Side-chain swaps in a minibinder against a MarR family regulator

The target was a MarR family winged helix-turn-helix transcriptional regulator from Eubacteriales.

Target sequence: MQLNDYIGFIFNNASRKLNQFAMSFFKPYDLTPEQAGVIRRLGEQEGISQKELSIRMVKDQTNITRLLDQLAKKKLVRRGPNKEDRRSFLAYLTESGKEMNEKIILIESEIMESVFKGLSEERITLWKEVLEEIAENINAHNNVSANNEMEE

Starting minibinder sequence: MTTEELVERLEQLVDEILEIQPEPNQPDIRAVDAWGMAHDAYQGGNISEEEYNRQLEEIIEALEEVLAEAKAAQ

Predicted complex (target, then binder):
């Protein structure tokens, strides 16, 4: 059964509006939402590779390299050796990056308060679960499609 | 050189560079990123072993230059 184009439009429009809204909150800190996302992921677990970051942020590795380079120029991120795999470096927050991470937590809370105003916790939780299921379905489809193309 | 010999050389170069420069610079980052991407492409069947080895030889050359510059700056 084909998905309704209206549903796809709603999805894309909401995502675009959220990103634009978030941009206005991060601009005073000289950050983009993508840069803030990298800092947040490193705040959850430091010492992860560019490949691990690309998976967690659902972005290709070239995009992640660009973001890390930008953050390194801002002295918010640094790289160090990967003893387990010399084919990559590990990314860490600097001391300034850790301070910025704490500010980003507060900024994200403010954004979410505005975005979810008037919605119950139950509805927010349900939306999160539905979005995760959609992502899982897409991932499962892509894995099957990639395998079929290789076999052909 | 065999793929194993190229990989061993790359590991040695990275180790030597990091002994001098524990925080990698842009040339180090670019070379190691290129290696990681080439490895992923090879493991995924997107490039042949011959093409992988060719890319490893280019990365070795780049890292040898980095190492020489790092030693000169000591």

All structures and effects described here were predicted by computation and judged at the binding interface, not measured.

1. P22M/E23Q/V32D was predicted to be harmful relative to the starting design, which remained the running best. The binder's Val32, in helix 2, had rested against the target's Arg87, Ser88 and Phe89. In the binder's loop, Pro22 had only grazed target Pro81, and Glu23 had brushed target Arg78 and Arg79. The mutant could not be placed on the target with confidence, so its contacts were unknown. Putting a charged aspartate where valine met an aromatic ring was a plausible cause, but the loop swaps may have contributed.

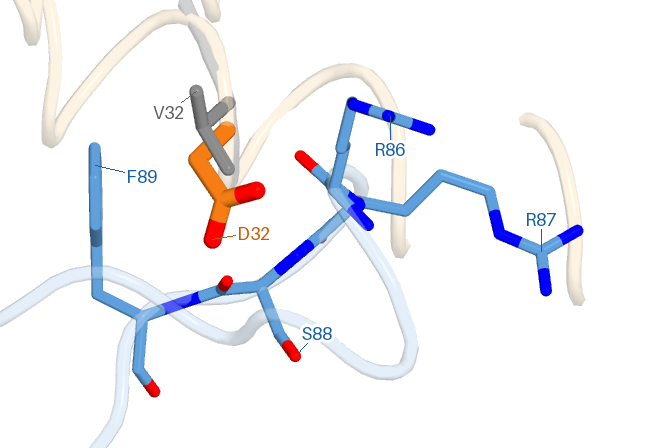
V32D overlaid on the earlier pose, with the old side chain in gray, the new one in orange, and target Arg86, Arg87, Ser88 and Phe89 in blue. The close-ups each come from a single predicted structure, whose polar contacts are dashed; a bond that most other predictions lack is treated as absent in the text.

2. For P24K/Q26K, the predicted effect was harmful. Binder Pro24 had sat against target Arg79 and Phe89, while binder Gln26 had just reached target Asp69. No reliable binding arrangement emerged with the lysines. Proline both stiffens a loop and offers a compact nonpolar surface, and lysine is a poor substitute in either role. Added positive charge near the target's arginines may also have been unfavorable.

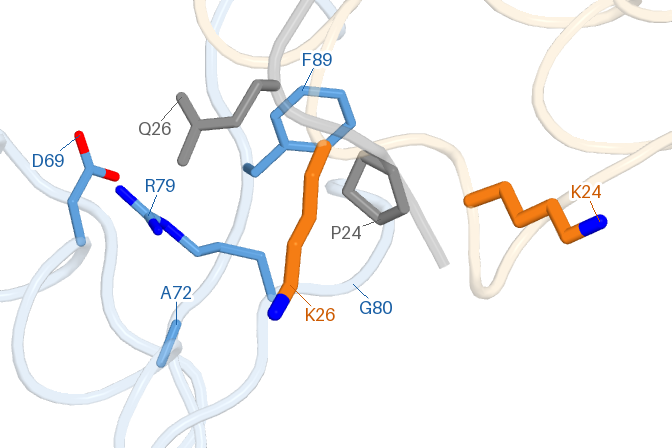
P24K/Q26K overlaid on the earlier pose, near target Asp69, Arg79 and Phe89.

3. L18W/I29T/D40R came out as harmful in the prediction. Binder Leu18 had leaned on target Pro81 and Phe89, binder Ile29 had lain against target Arg79 and Phe89, and binder Asp40 had formed a salt bridge with target Lys51. The mutant's placement was uncertain, and any of the swaps could have been responsible. Tryptophan needs much more room than leucine, threonine offers less nonpolar surface than isoleucine, and arginine would face the lysine with a like charge.

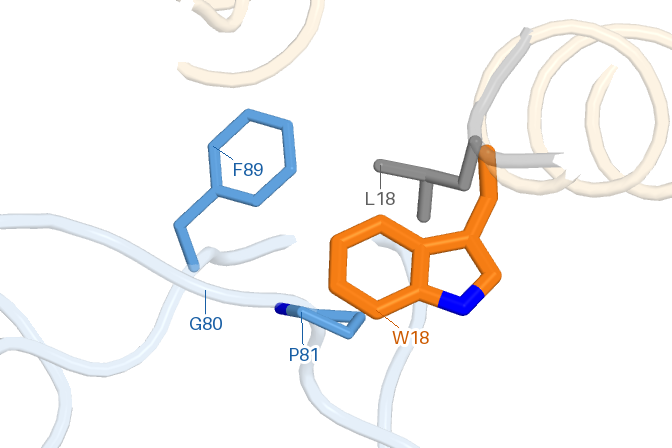
L18W on the earlier pose, beside target Gly80, Pro81 and Phe89.

4. The single swap E11W was predicted to be harmful. Glu11, in the binder's first helix, had both lain against target Arg86 and formed a salt bridge with it. With tryptophan there, the model gave no dependable pose. An indole ring can stack on arginine, but this result suggested that the position needed the negative charge, lacked room for the ring, or both.

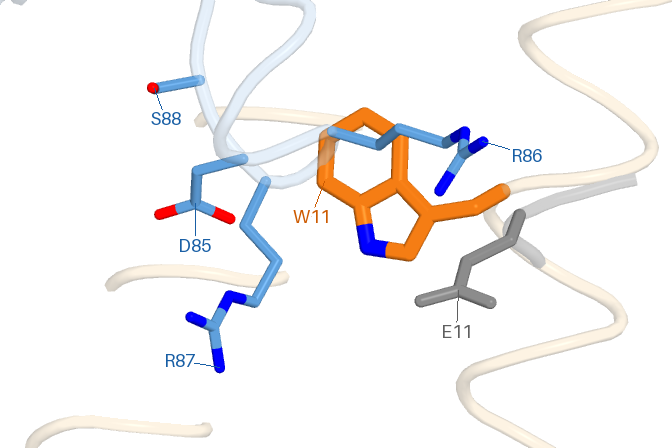
E11W on the earlier pose, with target Asp85, Arg86, Arg87 and Ser88.

5. The prediction for D15E/E23S/D33N was that it would be harmful. Binder Asp15 had been another close partner of target Arg86, also through a salt bridge. Binder Glu23 had been peripheral, and binder Asp33 had only skimmed target Gln50 and Thr65. The new contacts could not be read reliably. Lengthening the acid at position 15 may have disturbed its pairing, while the other swaps removed negative charge from a binder facing a basic surface.

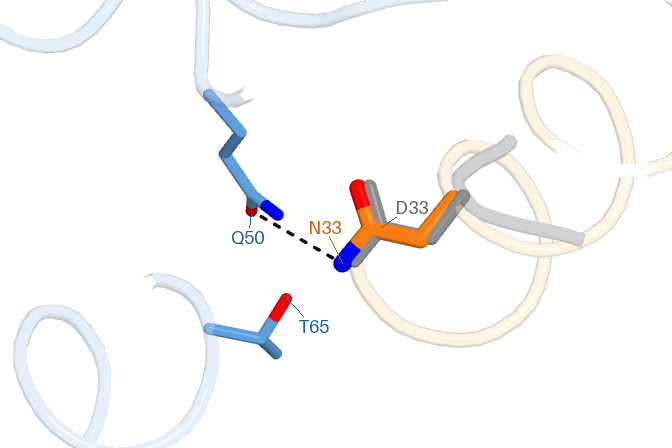
D33N with target Gln50 and Thr65.

6. D15E/E23D was computed to be harmful, and the starting design stayed in place. Both swaps kept the charge and altered only the length, at the binder's salt bridge to target Arg86 and its light contact with target Arg78 and Arg79. Even so, no convincing pose resulted. As this mutant shared D15E with the previous one, the reach of the acid at position 15 was a reasonable suspect. However, position 23 changed both times, so D15E was not isolated.

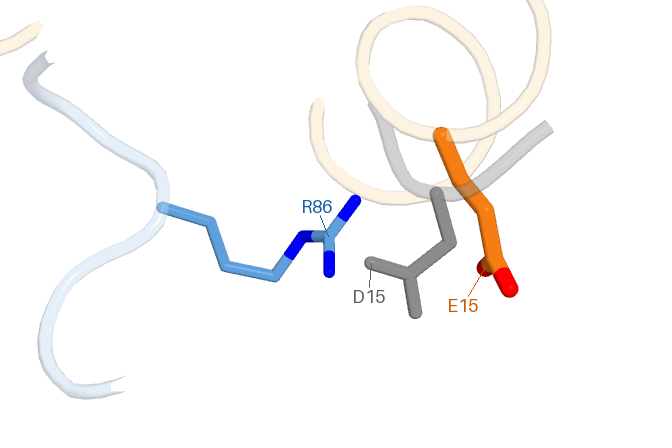
D15E beside target Arg86.

7. Together, the swaps in E23G/P24M were predicted to be harmful. They removed binder Glu23 from the edge of target Arg78 and Arg79, and binder Pro24 from its seat on target Arg79 and Phe89. How the mutant would sit was unresolved. Methionine is still nonpolar, but gaining a glycine while losing the adjacent proline would be expected to loosen the loop, perhaps making it costlier to hold against the target.

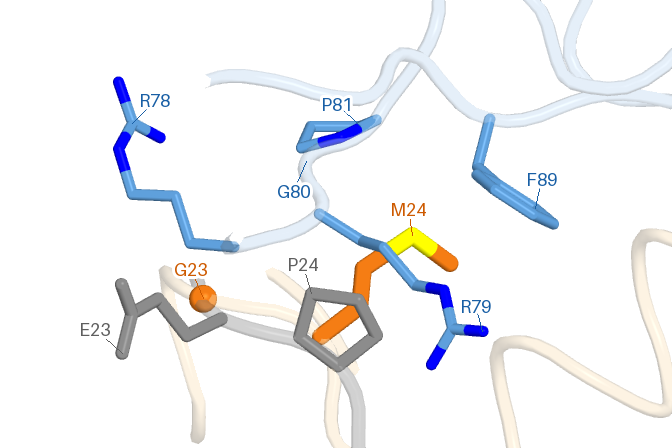
E23G/P24M with target Arg78, Arg79, Pro81 and Phe89.

8. On its own, H39R had a harmful predicted effect. His39, on the binder's second helix, had rested on target Arg87, and the arginine version yielded no trustworthy complex. The likeliest reading was that a compact, mostly neutral ring suited this neighbor better than a long side chain carrying the same positive charge.

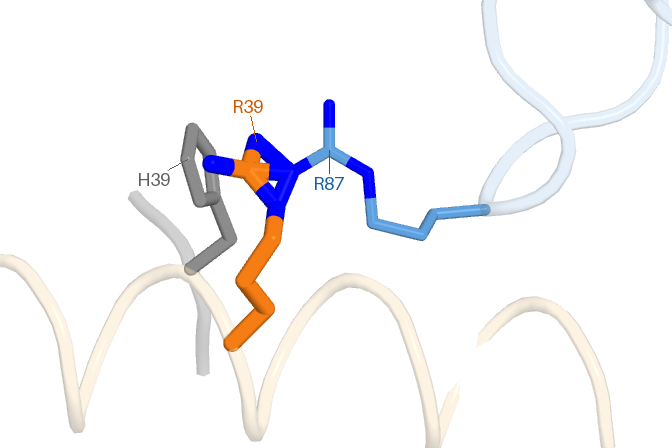
H39R next to target Arg87.

9. D40P was predicted to be harmful, leaving the starting design as the running best. The swap removed the carboxylate through which binder Asp40 had paired with target Lys51, and the mutant had no well-defined position on the target. Proline also lacks the backbone amide hydrogen that a helix relies on. The cost could therefore have come from the lost salt bridge, a distorted helix 2, or both.

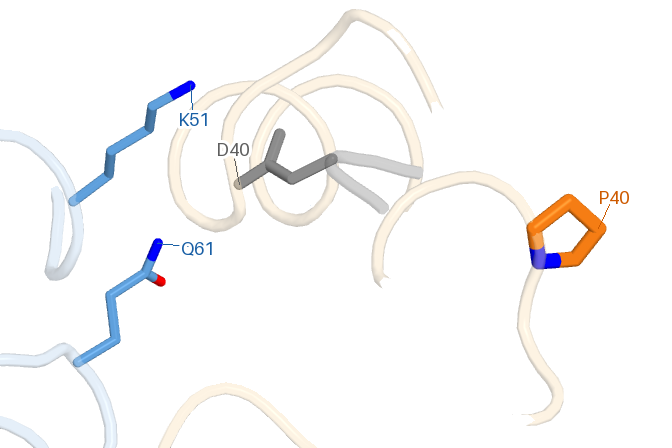
D40P overlaid on the earlier pose, near target Lys51 and Gln61.

10. R30D was predicted to be helpful, and this mutant became the running best. Binder Arg30 had made no consistent contact with the target, and the new Asp30 lay near target Asp69, a like charge. The local contacts thus did not explain the gain. One possibility was longer-range electrostatics: the target site included Lys51, Arg78, Arg79, Arg86 and Arg87, so a more negative binder might have suited it overall.

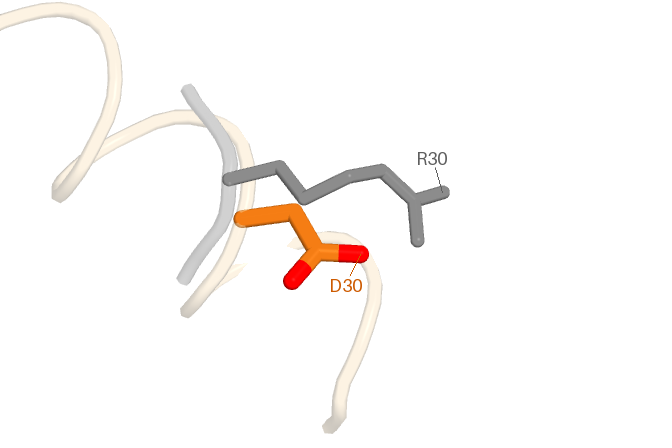
R30D on the binder, with no target residue close enough to be drawn.

11. D33T/H39Y came out as helpful in the prediction, and both swaps joined R30D in the running best. Binder Asp33 had lightly touched target Gln50, Thr65 and Arg79, whereas threonine brushed only Gln50 and Thr65. Binder Tyr39 lay against target Arg87, as histidine had. Tyrosine's broader aromatic face may have made a better partner for arginine, which would fit the poor result of H39R, but neither swap was tested separately.

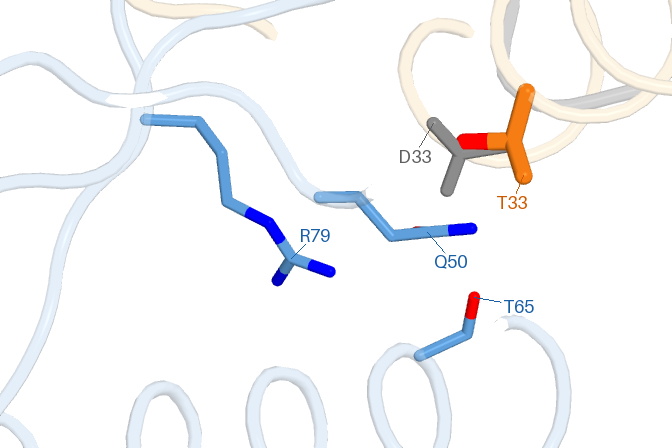
D33T with target Gln50, Thr65 and Arg79.

12. The predicted effect of D28N/M37F/E57R was helpful, so all three swaps were carried forward. Binder Met37 had only skimmed target Gln61 and Thr62, while phenylalanine settled against Gln61. Binder Asn28 kept the aspartate's contact with target Phe89, now without a charge beside the ring. Position 57, in the binder's third helix, had no lasting target contact before or after. Fuller packing at position 37 was the most visible change, although the gain could be assigned only to the set.

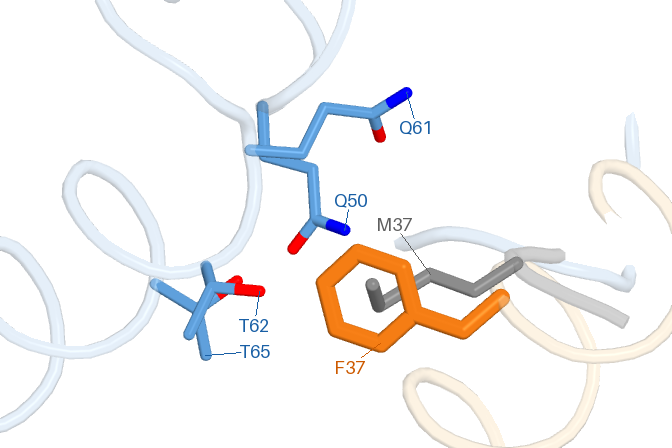
M37F among target Gln50, Gln61, Thr62 and Thr65.

13. L18Q/P24F was predicted to be very harmful and was not kept. In the running best, binder Leu18 lay against target Pro81, and binder Pro24 against target Arg79 and Phe89. The mutant could not be positioned reliably. Glutamine put a polar group at a nonpolar contact, while phenylalanine added bulk and released the proline's restraint on the loop. Either could have spoiled the fit on this patch.

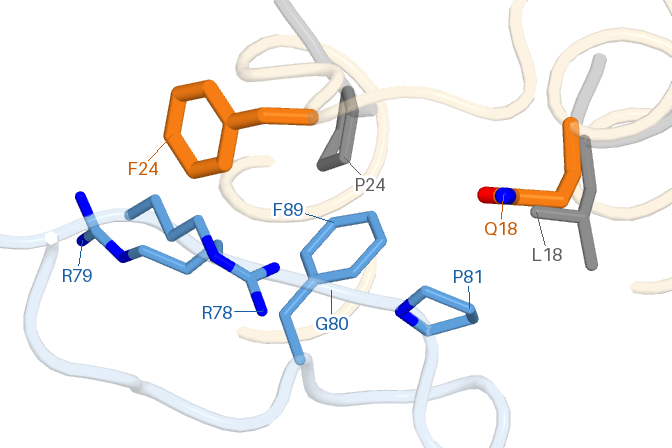
L18Q/P24F on the earlier pose, with target Arg78, Arg79, Pro81 and Phe89.

14. T33D/F37M, which restored two starting residues, was computed to be harmful. Binder Asp33 now made a hydrogen bond to target Gln50, but binder Met37 only grazed target Gln61, where phenylalanine had packed more fully. An added hydrogen bond was evidently no guarantee of a better design, perhaps because polar groups must give up water to form one. The result supported keeping binder Thr33 and Phe37 as a pair, without showing which mattered more.

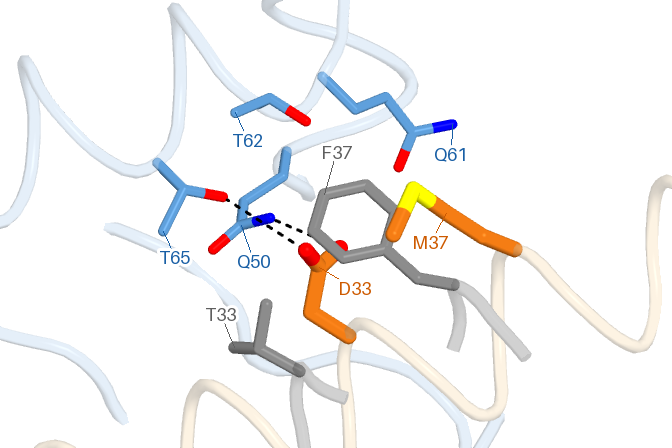
T33D/F37M with target Gln50, Gln61, Thr62 and Thr65.

15. For D15N/P24Y/I29M, the prediction was strongly harmful. Binder Asp15 had been salt-bridged to target Arg86, and binder Pro24 and Ile29 had shared the surface of target Arg79 and Phe89. No credible pose remained for comparison. Asparagine cannot supply the charge for a salt bridge, and the other swaps reshaped neighboring contacts at once. Every mutant that replaced binder Pro24 had fared poorly, though always with other swaps present.

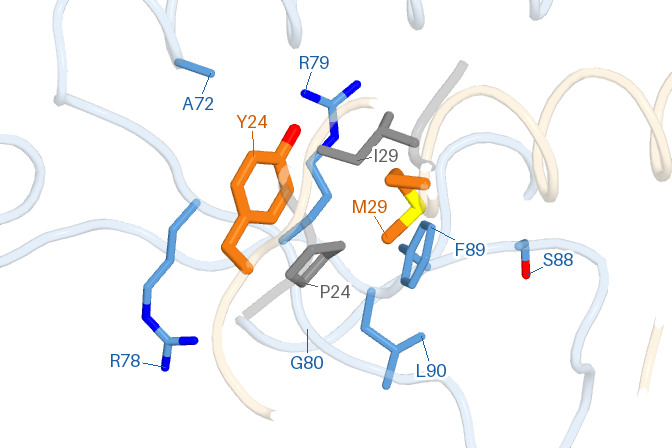
P24Y/I29M overlaid on the earlier pose, near target Arg78, Arg79, Ser88 and Phe89.

16. N28L alone was predicted to be harmful, so the binder kept Asn28. Both asparagine and leucine lay against target Phe89, and the contacts offered no explanation for the difference. The position may have preferred a smaller, polar side chain, like the aspartate and asparagine it had held. An aromatic neighbor did not automatically call for a more hydrophobic residue.

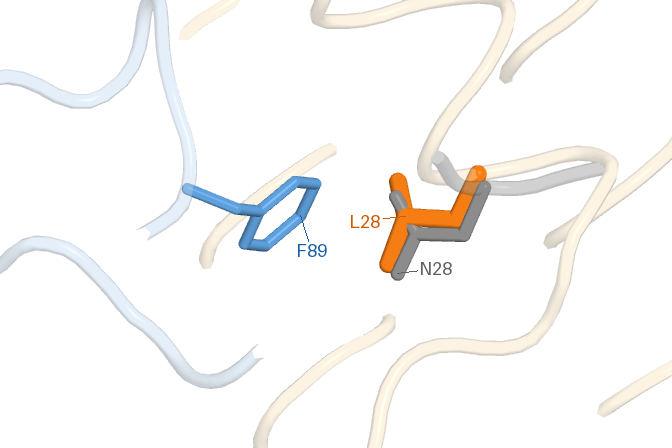
N28L beside target Phe89.

17. E11D was predicted to be harmless but brought no clear gain, and the running best retained Glu11. The binder's shorter acid preserved both the packing and the salt bridge with target Arg86, although binder Asp15 lost its packing against that arginine. Taken with E11W, this suggested that an acidic side chain mattered more at position 11 than its exact length.

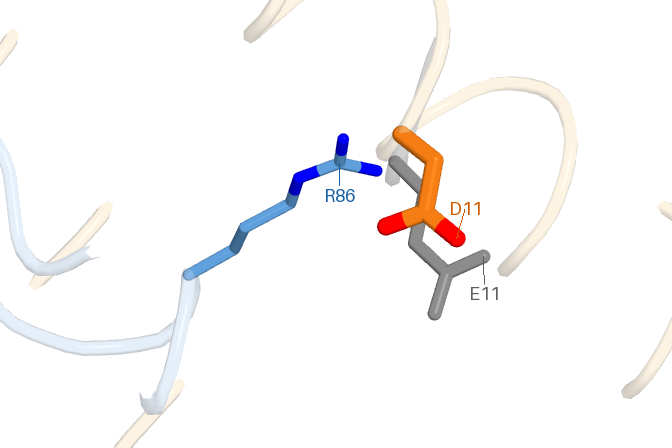
E11D with target Arg86.

18. F37N/D40E came out as severely harmful in the prediction and was dropped. Binder Phe37 had rested on target Gln61, while binder Asp40 had hydrogen-bonded to that same glutamine and paired with target Lys51. The mutant's binding arrangement was left uncertain. Asparagine removed the aromatic surface, and glutamate, despite keeping the charge, may have carried it too far for those polar contacts. Their separate effects were unknown.

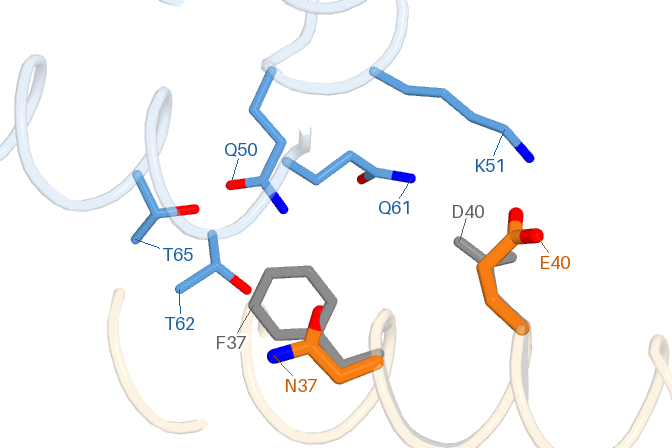
F37N/D40E on the earlier pose, with target Gln50, Lys51, Gln61 and Thr62.

The best design overall was mutant 12, which carried D28N/R30D/D33T/M37F/H39Y/E57R. It was predicted to be far better than the start, with a confidently modelled interface.

Final sequence: MTTEELVERLEQLVDEILEIQPEPNQPNIDAVTAWGFAYDAYQGGNISEEEYNRQLREIIEALEEVLAEAKAAQ

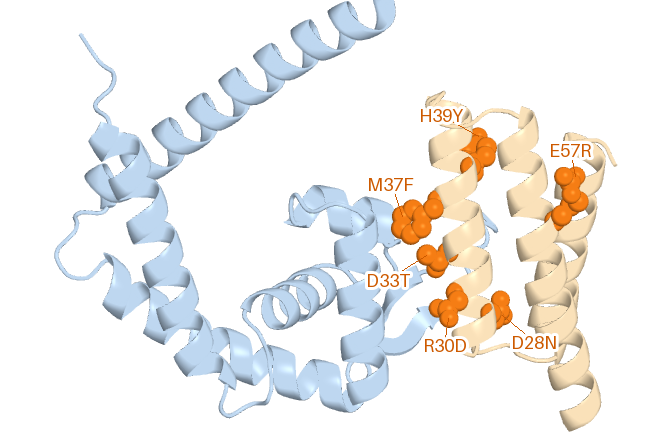
The whole final complex, with the target in pale blue, the binder in pale orange, and side chains that differ from the start as orange spheres.

Against this target, the predictions favored acids facing the basic residues. Binder Glu11 and Asp15 paired with target Arg86, with binder Val14 packed alongside, and aspartate served about equally well at position 11. Binder Asp40 engaged target Lys51 and Gln61. Aspartate was also preferred to arginine at binder position 30, though no direct contact accounted for it.

They also favored keeping the nonpolar binder residues Leu18, Pro24, Ile29 and Val32 over the patch formed by target Arg79, Pro81 and Phe89, with a small polar residue at binder position 28. Aromatic rings covered other parts of the site: binder Trp35 lay on target Arg86 and Arg87, binder Tyr39 on target Arg87, and binder Phe37 on target Gln61. Binder Gln26 added a hydrogen bond to target Asp69.

Single swaps argued against tryptophan at binder position 11, leucine at 28, arginine at 39 and proline at 40. Combined swaps argued, less specifically, against replacing binder Pro24, making the nonpolar contacts polar, or lengthening the binder's aspartates at 15 and 40.